Nanobody substitutions against a DUF305 domain-containing protein from Pseudonocardiaceae

Target sequence (possibly one domain of the protein): MRTFPATPGRFRALWGATLLLLVACSSPSSPEPVTSSPFNTTDTAWIQLMIPMNEQLLPALDLAPPALATFTADLRTSHEQELVALKGLRTRADLPDANVHAGHQMPGLVSDADLAGLRLDPSGLPAKLREHLEQSALLARGEQDSGADQETRELAESITSKRAAQLARLGATGSG

Starting nanobody, numbered sequentially rather than by an antibody scheme: EVQLVESGGGLVQAGGSLRLSCVASGISLSGAFHAWYRQPPGNERDWVATIFGPIAFYADSVKGRFTVSRDNAKNTLYLQMNSLEPEDTATYYCWDFTNEIWGQGTLVTVSS

The predicted pose of the binder on its target:
């Protein structure tokens, strides 16, 4: 069951609302979008996707073999810092806390099934990391190209740059 | 009401081509995240292609043969499938990220 986006229920329903039937007549002439949000649909979709992409990667990092331990520790730190910024944007955009992509299967989003497979055979971890880093970089570029909110686009630019460096390190580690 | 309706599936011989359409109603496809998935008989649903803003990307198995595109004036997502192989046989679904909805699917059967 999908929860509605934040209904704080701050309004007091007064029983005299019947005498205010004029409310239906007078209030709206113009029920325009109530606020001109700096966020567009690209921004909000990107924020809501990147949060679970980063969060769902974190348990996979715990499965790293010793050869990847330093890389995955650095990756955890970077992704956790990104999550702080992303969650700040989620709050500023008035988006719900729920992971709207729980259970979805898509490249770069580490599922519970992926984690179960990695626990049985961790040798697949470098491929999952590469997929995540590549896909999240592409999504961040899409946000830079089509997003409206300045802070969101700047975070996406930072993520794009970090993913390039992370992919280069992963390739060097895999080679070594 | 938000709906995605796929069409264009059918029976085609290996090496042939098909173009799938996904018409959206109740939402705009422009500027947003959309994808094609497929479910081969007896298997799980697999990712095929994604379009997000000006960016399109593809599963390795279809790269170079399939092209995703969007016509904003018609509110329609397309999947052009060329050089079809029997392993491309599946029900194809379009997917909308924002509303978490799937179309009902269109069956593609590739005979050898």
């Amino acid at each position: 069951m999908r929860t509605f986006p934040a209904t704080p229920g701050r309004f007091r329903a007064l029983w005299g609302a019947t005498l205010l039937l004029l409310v239906a007549c007078s209030s709206p002439s113009s029920p325009e979008p109530v606020t001109s949000s700096p966020f567009n649909t690209t921004d909000t979709a990107w924020i809501q996707l990147m949060i679970p992409m980063n969060e769902q990667l974190l348990p996979a990092l715990d499965l790293a073999p010793p050869a990847l331990a330093t890389f995955t520790a650095d990756l955890r730190t970077s992704h956790e810092q990104e999550l702080v910024a992303l969650k700040g944007l989620r709050t500023r955009a008035d988006l719900p806390d729920a992971n709207v992509h729980a259970g979805h299967q898509m490249p770069g989003l580490v599922s519970d099934a992926d984690l179960a497979g990695l626990r049985l055979d961790p040798s697949g971890l470098p491929a999952k990391l590469r997929e995540h880093l590549e896909q999240s970089a592409l999504l961040a570029r899409g946000e830079q190209d089509s997003g409206a909110d300045q802070e969101t686009r700047e975070l996406a630019e930072s993520i794009t740059s970090k993913r390039a460096a992370q992919l280069a390190r992963l390739g060097a580690t895999g080679s070594g | 009401e938000v709906q995605l309706v796929e069409s264009g599936g059918g029976l085609v011989q290996a090496g042939g081509s098909l173009r799938l359409s996904c018409v959206a109603s109740g939402i705009s496809l422009s500027g947003a995240f959309h994808a094609w998935y497929r479910q081969p008989p007896g298997n799980e649903r697999d990712w095929v292609a994604t379009i997000f803003g000006p960016i399109a990307f593809y599963a390795d198995s279809v790269k170079g043969r399939f092209t995703v595109s969007r016509d904003n004036a018609k509110n329609t997502l397309y999947l052009q499938m060329n050089s079809l192989e029997p392993e491309d046989t599946a029900t194809y679904y379009c997917w909308d990220f924002t509303n978490e909805i799937w179309g009902q699917g269109t069956l593609v059967t590739v005979s050898s």

All structures and outcomes here were computed rather than measured, so experiments might show different binding effects.

Trial 1. The CDR1 substitution p.Phe33His replaced a ring that rested against target Leu49, Met106 and Leu139. It ranked worse than the starting nanobody, which remained the working design. The variant could not be placed reliably on the target, but a polar imidazole was probably a poor match for such hydrophobic neighbours.

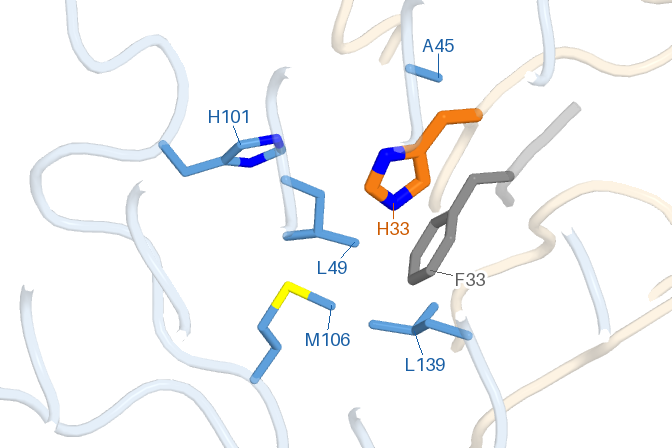
Binder p.Phe33His with the old side chain in gray, the new one in orange, and target Ala45, Leu49, His101, Met106 and Leu139 in blue. Throughout, dashed lines are the polar contacts of just the one model drawn; some don't hold up in repeat predictions, and the text doesn't count them.

Trial 2. With p.Phe33Leu, the same ring beside target Leu49, Met106 and Leu139 became an aliphatic side chain. The variant ranked far better and became the working design. Leu33 only grazed target Ala45, Leu49 and Leu139, but the nanobody shifted and its Glu100 gained a hydrogen bond to target His101. A smaller, still hydrophobic residue may have let the rest of the interface settle more comfortably.

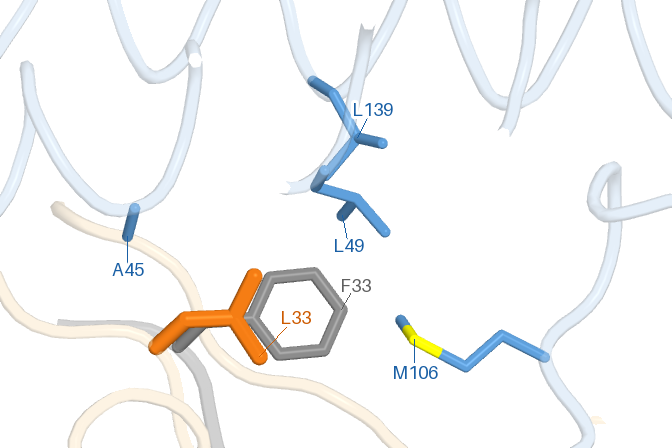
Binder p.Phe33Leu with target Ala45, Leu49, Met106 and Leu139.

Trial 3. The combination p.Phe52Arg/p.Phe57Leu/p.Trp95Arg spanned two loops. In CDR2, Phe52 had contacted target Thr42, Trp46, Leu139 and Gly142, and Phe57 target Gln135, Leu138 and Leu139. In CDR3, Trp95 had lain against target His104 and Met106. The modelled interface deteriorated sharply, leaving no dependable binding geometry. Burying arginines on largely nonpolar surfaces was a plausible cause, although no single substitution could be blamed.

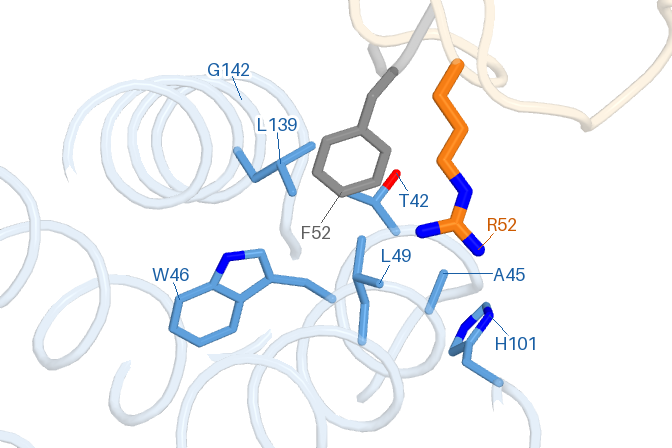
Binder p.Phe52Arg with target Thr42, Ala45, Trp46, Leu49, His101, Leu139 and Gly142.

Trial 4. In CDR2, p.Ile55Leu moved the branch point of a side chain that leaned on target Leu138. It underperformed the working design in silico. Leu55 merely brushed target Leu138 and Gly142, and the nanobody moved, gaining hydrogen bonds from its Ser30 backbone, Tyr37 and Trp47 backbone to target Thr41, His104 and Gln105, respectively. These apparently did not make up for losing the closer fit of isoleucine.

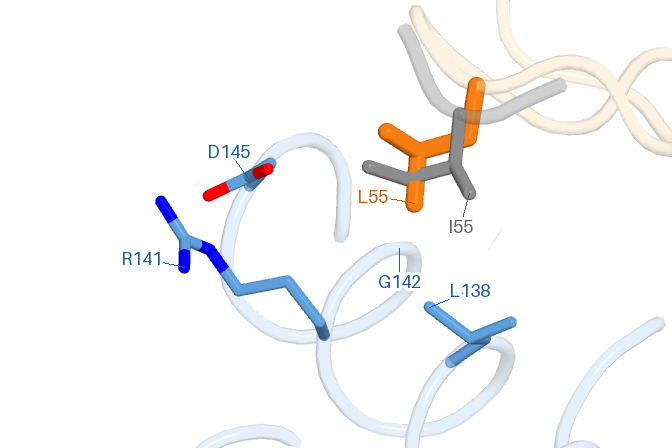
Binder p.Ile55Leu with target Leu138, Arg141, Gly142 and Asp145.

Trial 5. The substitution p.Gly53Ala added a methyl group to a CDR2 residue in faint contact with target Ser146. It was computed to be strongly unfavorable. Ala53 touched that serine just as lightly, while binder Glu100 lost its packing and hydrogen bond with target His101. The local contacts did not explain the result; glycine may have permitted a loop shape that alanine resisted.

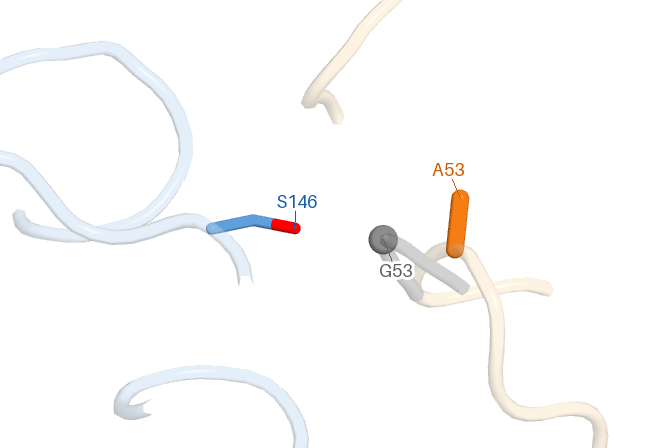
Binder p.Gly53Ala with target Ser146.

Trial 6. In CDR3, p.Phe97Asn exchanged a ring nestled among target Ala45, Gln48, Leu49 and His101 for a small amide. The variant ranked far worse, and its position on the target was uncertain. Asparagine was probably too short and polar to cover that patch.

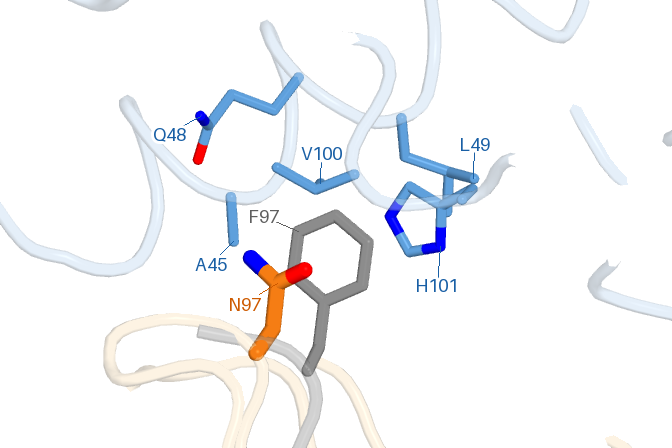
Binder p.Phe97Asn with target Ala45, Gln48, Leu49, Val100 and His101.

Trial 7. The substitution p.Glu100Asn shortened and neutralized a CDR3 residue that lay against target Val100 and His101 and hydrogen-bonded to the latter. The ranking was essentially unchanged, and the working design kept glutamate. Asn100 made only glancing contact with target Val100 and His104, suggesting that neither the charge nor that hydrogen bond was essential.

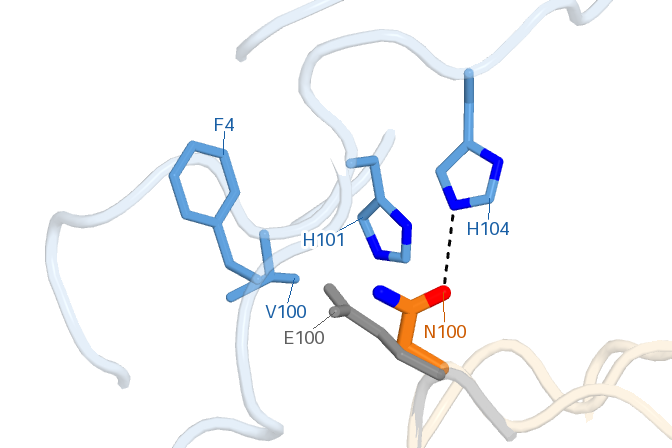
Binder p.Glu100Asn with target Phe4, Val100, His101 and His104.

Trial 8. With p.Phe57Arg, a charged side chain replaced the CDR2 ring that covered target Gln135, Leu138 and Leu139. This nanobody was predicted to bind much more weakly. No trustworthy arrangement emerged, perhaps because the target's leucines offered nothing to compensate for stripping water from a guanidinium group.

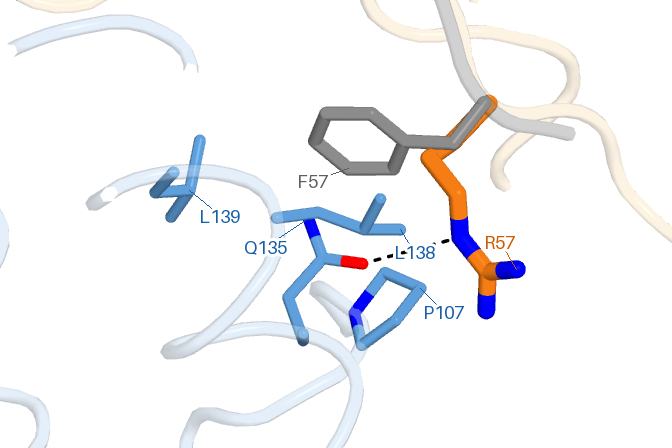
Binder p.Phe57Arg with target Pro107, Gln135, Leu138 and Leu139.

Trial 9. Next came p.Ala32Ser/p.Thr50Val/p.Phe57Thr. Ala32 in CDR1 had grazed target Thr41, Thr50 in CDR2 had grazed target Met106, and Phe57 had covered target Gln135, Leu138 and Leu139. The modelled interface improved greatly, and all three substitutions entered the working design. The Ser32 backbone hydrogen-bonded to target Thr41, Val50 and Thr57 both met target Pro107, and Thr57 also contacted and hydrogen-bonded to target Gln135. In the binder's framework, Asp46 and Trp47 gained packing against target Gln105, with Trp47 also reaching target Met106, while binder Gly31 lost its backbone hydrogen bond to target Thr42. Closer seating against the target loop around Met106 may have driven the gain, but the individual contributions were not separated.

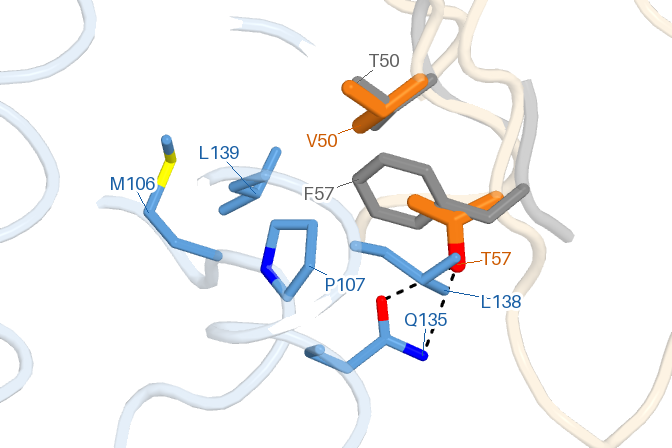
Binder p.Thr50Val/p.Phe57Thr with target Met106, Pro107, Gln135, Leu138 and Leu139.

Trial 10. The substitution p.Val50Ile enlarged the CDR2 side chain resting on target Pro107. It ranked worse, so valine stayed. Ile50 kept that contact, but binder Thr57 lost it, binder Asp46 left target Gln105, and binder Ser32 lost its hydrogen bond to target Thr41. Instead, binder Gly31 hydrogen-bonded to target Thr42 and binder Leu33 met target Met106. One extra carbon seemed enough to disturb the seating.

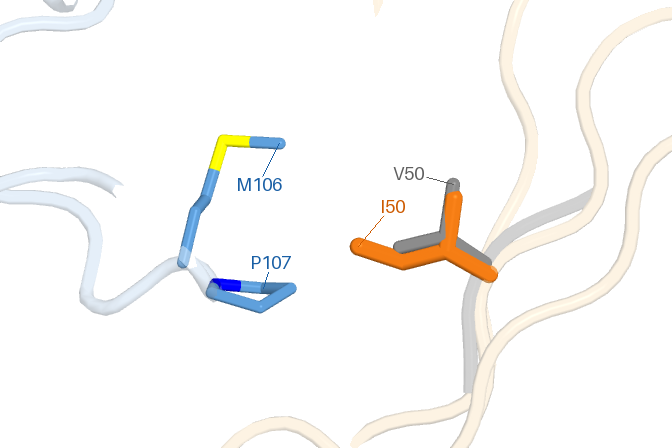
Binder p.Val50Ile with target Met106 and Pro107.

Trial 11. In p.Leu33Asn/p.Val50Leu/p.Phe52Trp, the outgoing Leu33 had contacted target Leu49, Val50 target Pro107, and Phe52 target Thr42, Trp46, Leu139, Gly142 and Glu143. The combination underperformed in silico by a wide margin. Asn33 hydrogen-bonded to target Thr42, and Trp52 spread over target Ala45, Trp46, Leu49, Leu139 and Gly142, hydrogen-bonding to the Leu139 backbone. However, Leu50 only skimmed target Gln135, Leu138 and Leu139, and binder Asp46 and Trp47 lost their packing against target Gln105. Loosening around that target loop possibly outweighed the new contacts, though the responsible substitution was not isolated.

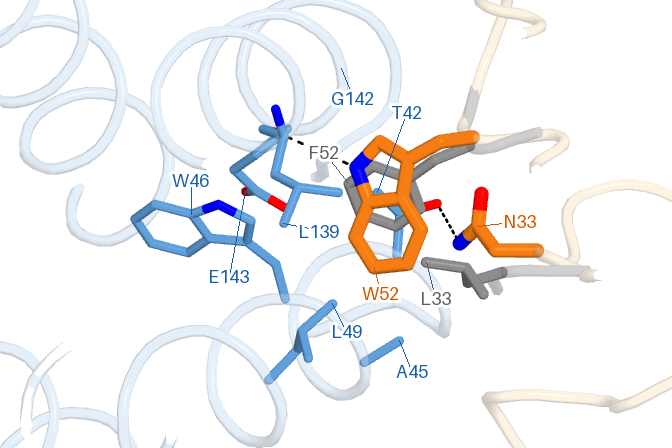
Binder p.Leu33Asn/p.Phe52Trp with target Thr42, Ala45, Trp46, Leu49, Leu139, Gly142 and Glu143.

Trial 12. With p.Phe97Gly, the side chain was removed from a CDR3 residue that contacted target Ala45, Gln48, Leu49, His101 and Met106 and made a backbone hydrogen bond to that histidine. Predicted binding became much weaker. Gly97 retained only a trace of contact with target His101, and contacts elsewhere rearranged, with binder Ile55 leaving target Arg141. An unfilled space and a more flexible loop were both plausible causes.

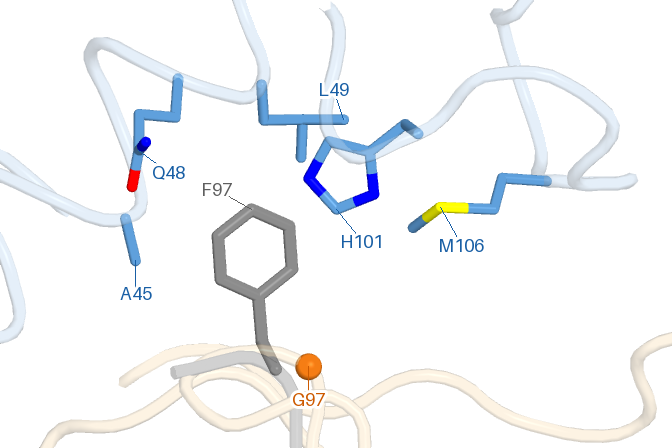
Binder p.Phe97Gly with target Ala45, Gln48, Leu49, His101 and Met106.

Trial 13. The substitution p.Phe97Asn recurred in the updated working design, where the ring reached target Met106 as well as Ala45, Gln48, Leu49 and His101. It was again computed to be highly unfavorable, with no reliable placement. Together with the glycine result, this suggested a need for nonpolar bulk that persisted across backgrounds.

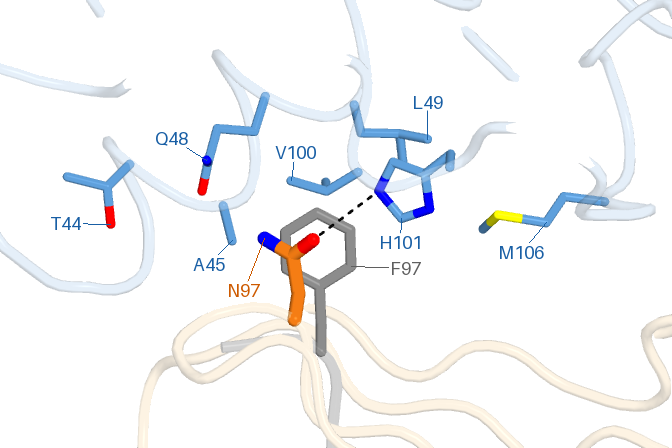
Binder p.Phe97Asn with target Thr44, Ala45, Gln48, Leu49, Val100, His101 and Met106.

Trial 14. In CDR3, p.Thr98Pro altered a residue that scarcely reached target Thr41. The variant ranked far worse. Pro98 had no consistent target contact, binder Phe97 and Ser32 lost their backbone hydrogen bonds to target His101 and Thr41, and binder Thr57 left target Pro107, although binder Gly31 regained its bond to target Thr42. Proline's constrained backbone probably distorted the loop presenting Phe97.

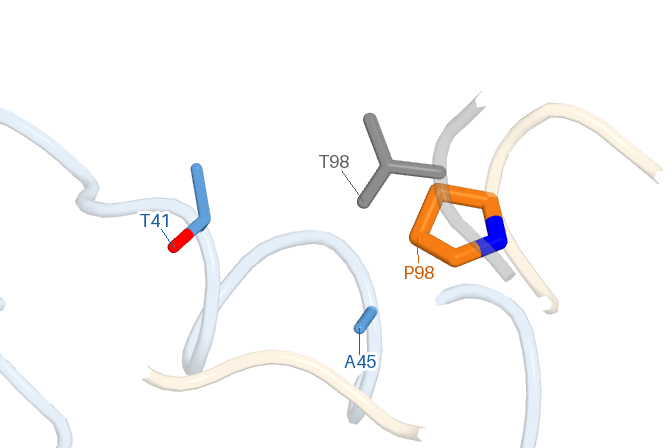
Binder p.Thr98Pro with target Thr41 and Ala45.

Trial 15. The CDR2 substitution p.Thr57Ile replaced a residue that sat against target Pro107 and Gln135 and hydrogen-bonded to the latter. It outperformed the working design in silico and was kept. Ile57 lay across target Gln135, Leu138 and Leu139, and binder Trp47 also reached that glutamine. Covering the leucines apparently outweighed both the lost hydrogen bond and a new, potentially repulsive approach of binder Asp60 to target Glu131.

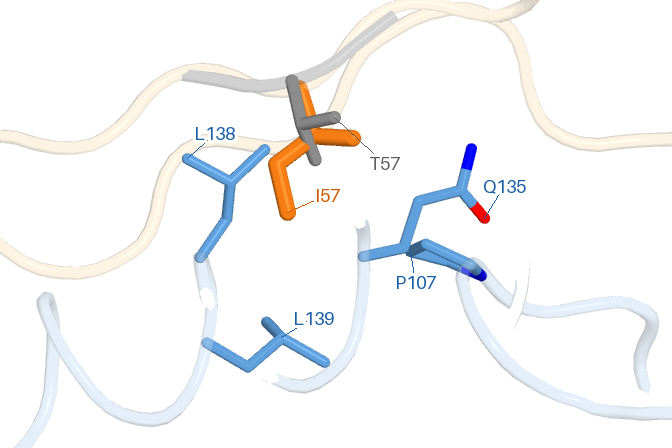
Binder p.Thr57Ile with target Pro107, Gln135, Leu138 and Leu139.

The best design overall carried p.Ala32Ser/p.Phe33Leu/p.Thr50Val/p.Phe57Ile. It ranked far better than the starting nanobody, and its interface was predicted with confidence.

Final sequence: EVQLVESGGGLVQAGGSLRLSCVASGISLSGSLHAWYRQPPGNERDWVAVIFGPIAIYADSVKGRFTVSRDNAKNTLYLQMNSLEPEDTATYYCWDFTNEIWGQGTLVTVSS

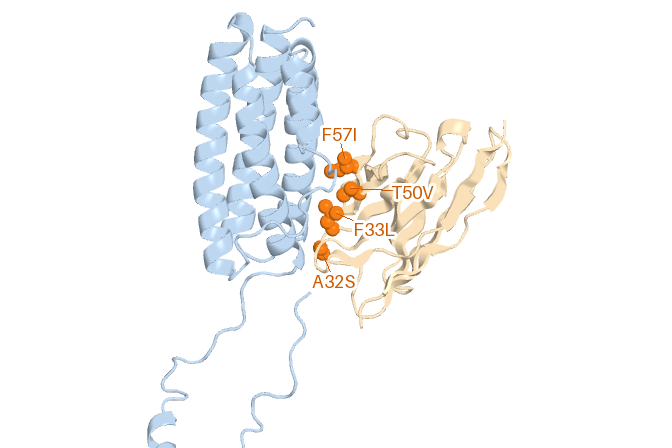
The whole final complex, with the target in pale blue, the binder in pale orange and side chains that differ from the start as orange spheres.

Against this target, the predictions favored a closely fitted, mostly hydrophobic binding face. Binder Phe97 had the clearest support as an anchor, filling the patch around target Ala45, Leu49 and His101. Binder Phe52, against target Trp46 and Leu139, and binder Trp95, against target His104 and Met106, supplied further aromatic packing, although neither was changed alone. The binder's framework residues Tyr37, Asp46 and Trp47 engaged the target loop from Gln105 to Pro107.

Around those aromatics, the predictions preferred aliphatic binder residues of particular shapes: leucine over phenylalanine at 33, valine over isoleucine at 50, isoleucine over leucine at 55, and isoleucine over threonine at 57. Position 100 tolerated asparagine. They disfavored histidine at 33, arginine at 57, small or polar residues at 97, and substitutions that restricted the backbone at Gly53 or Thr98. New hydrogen bonds alone were a poor guide, since several lower-ranked variants gained them while giving up packing elsewhere.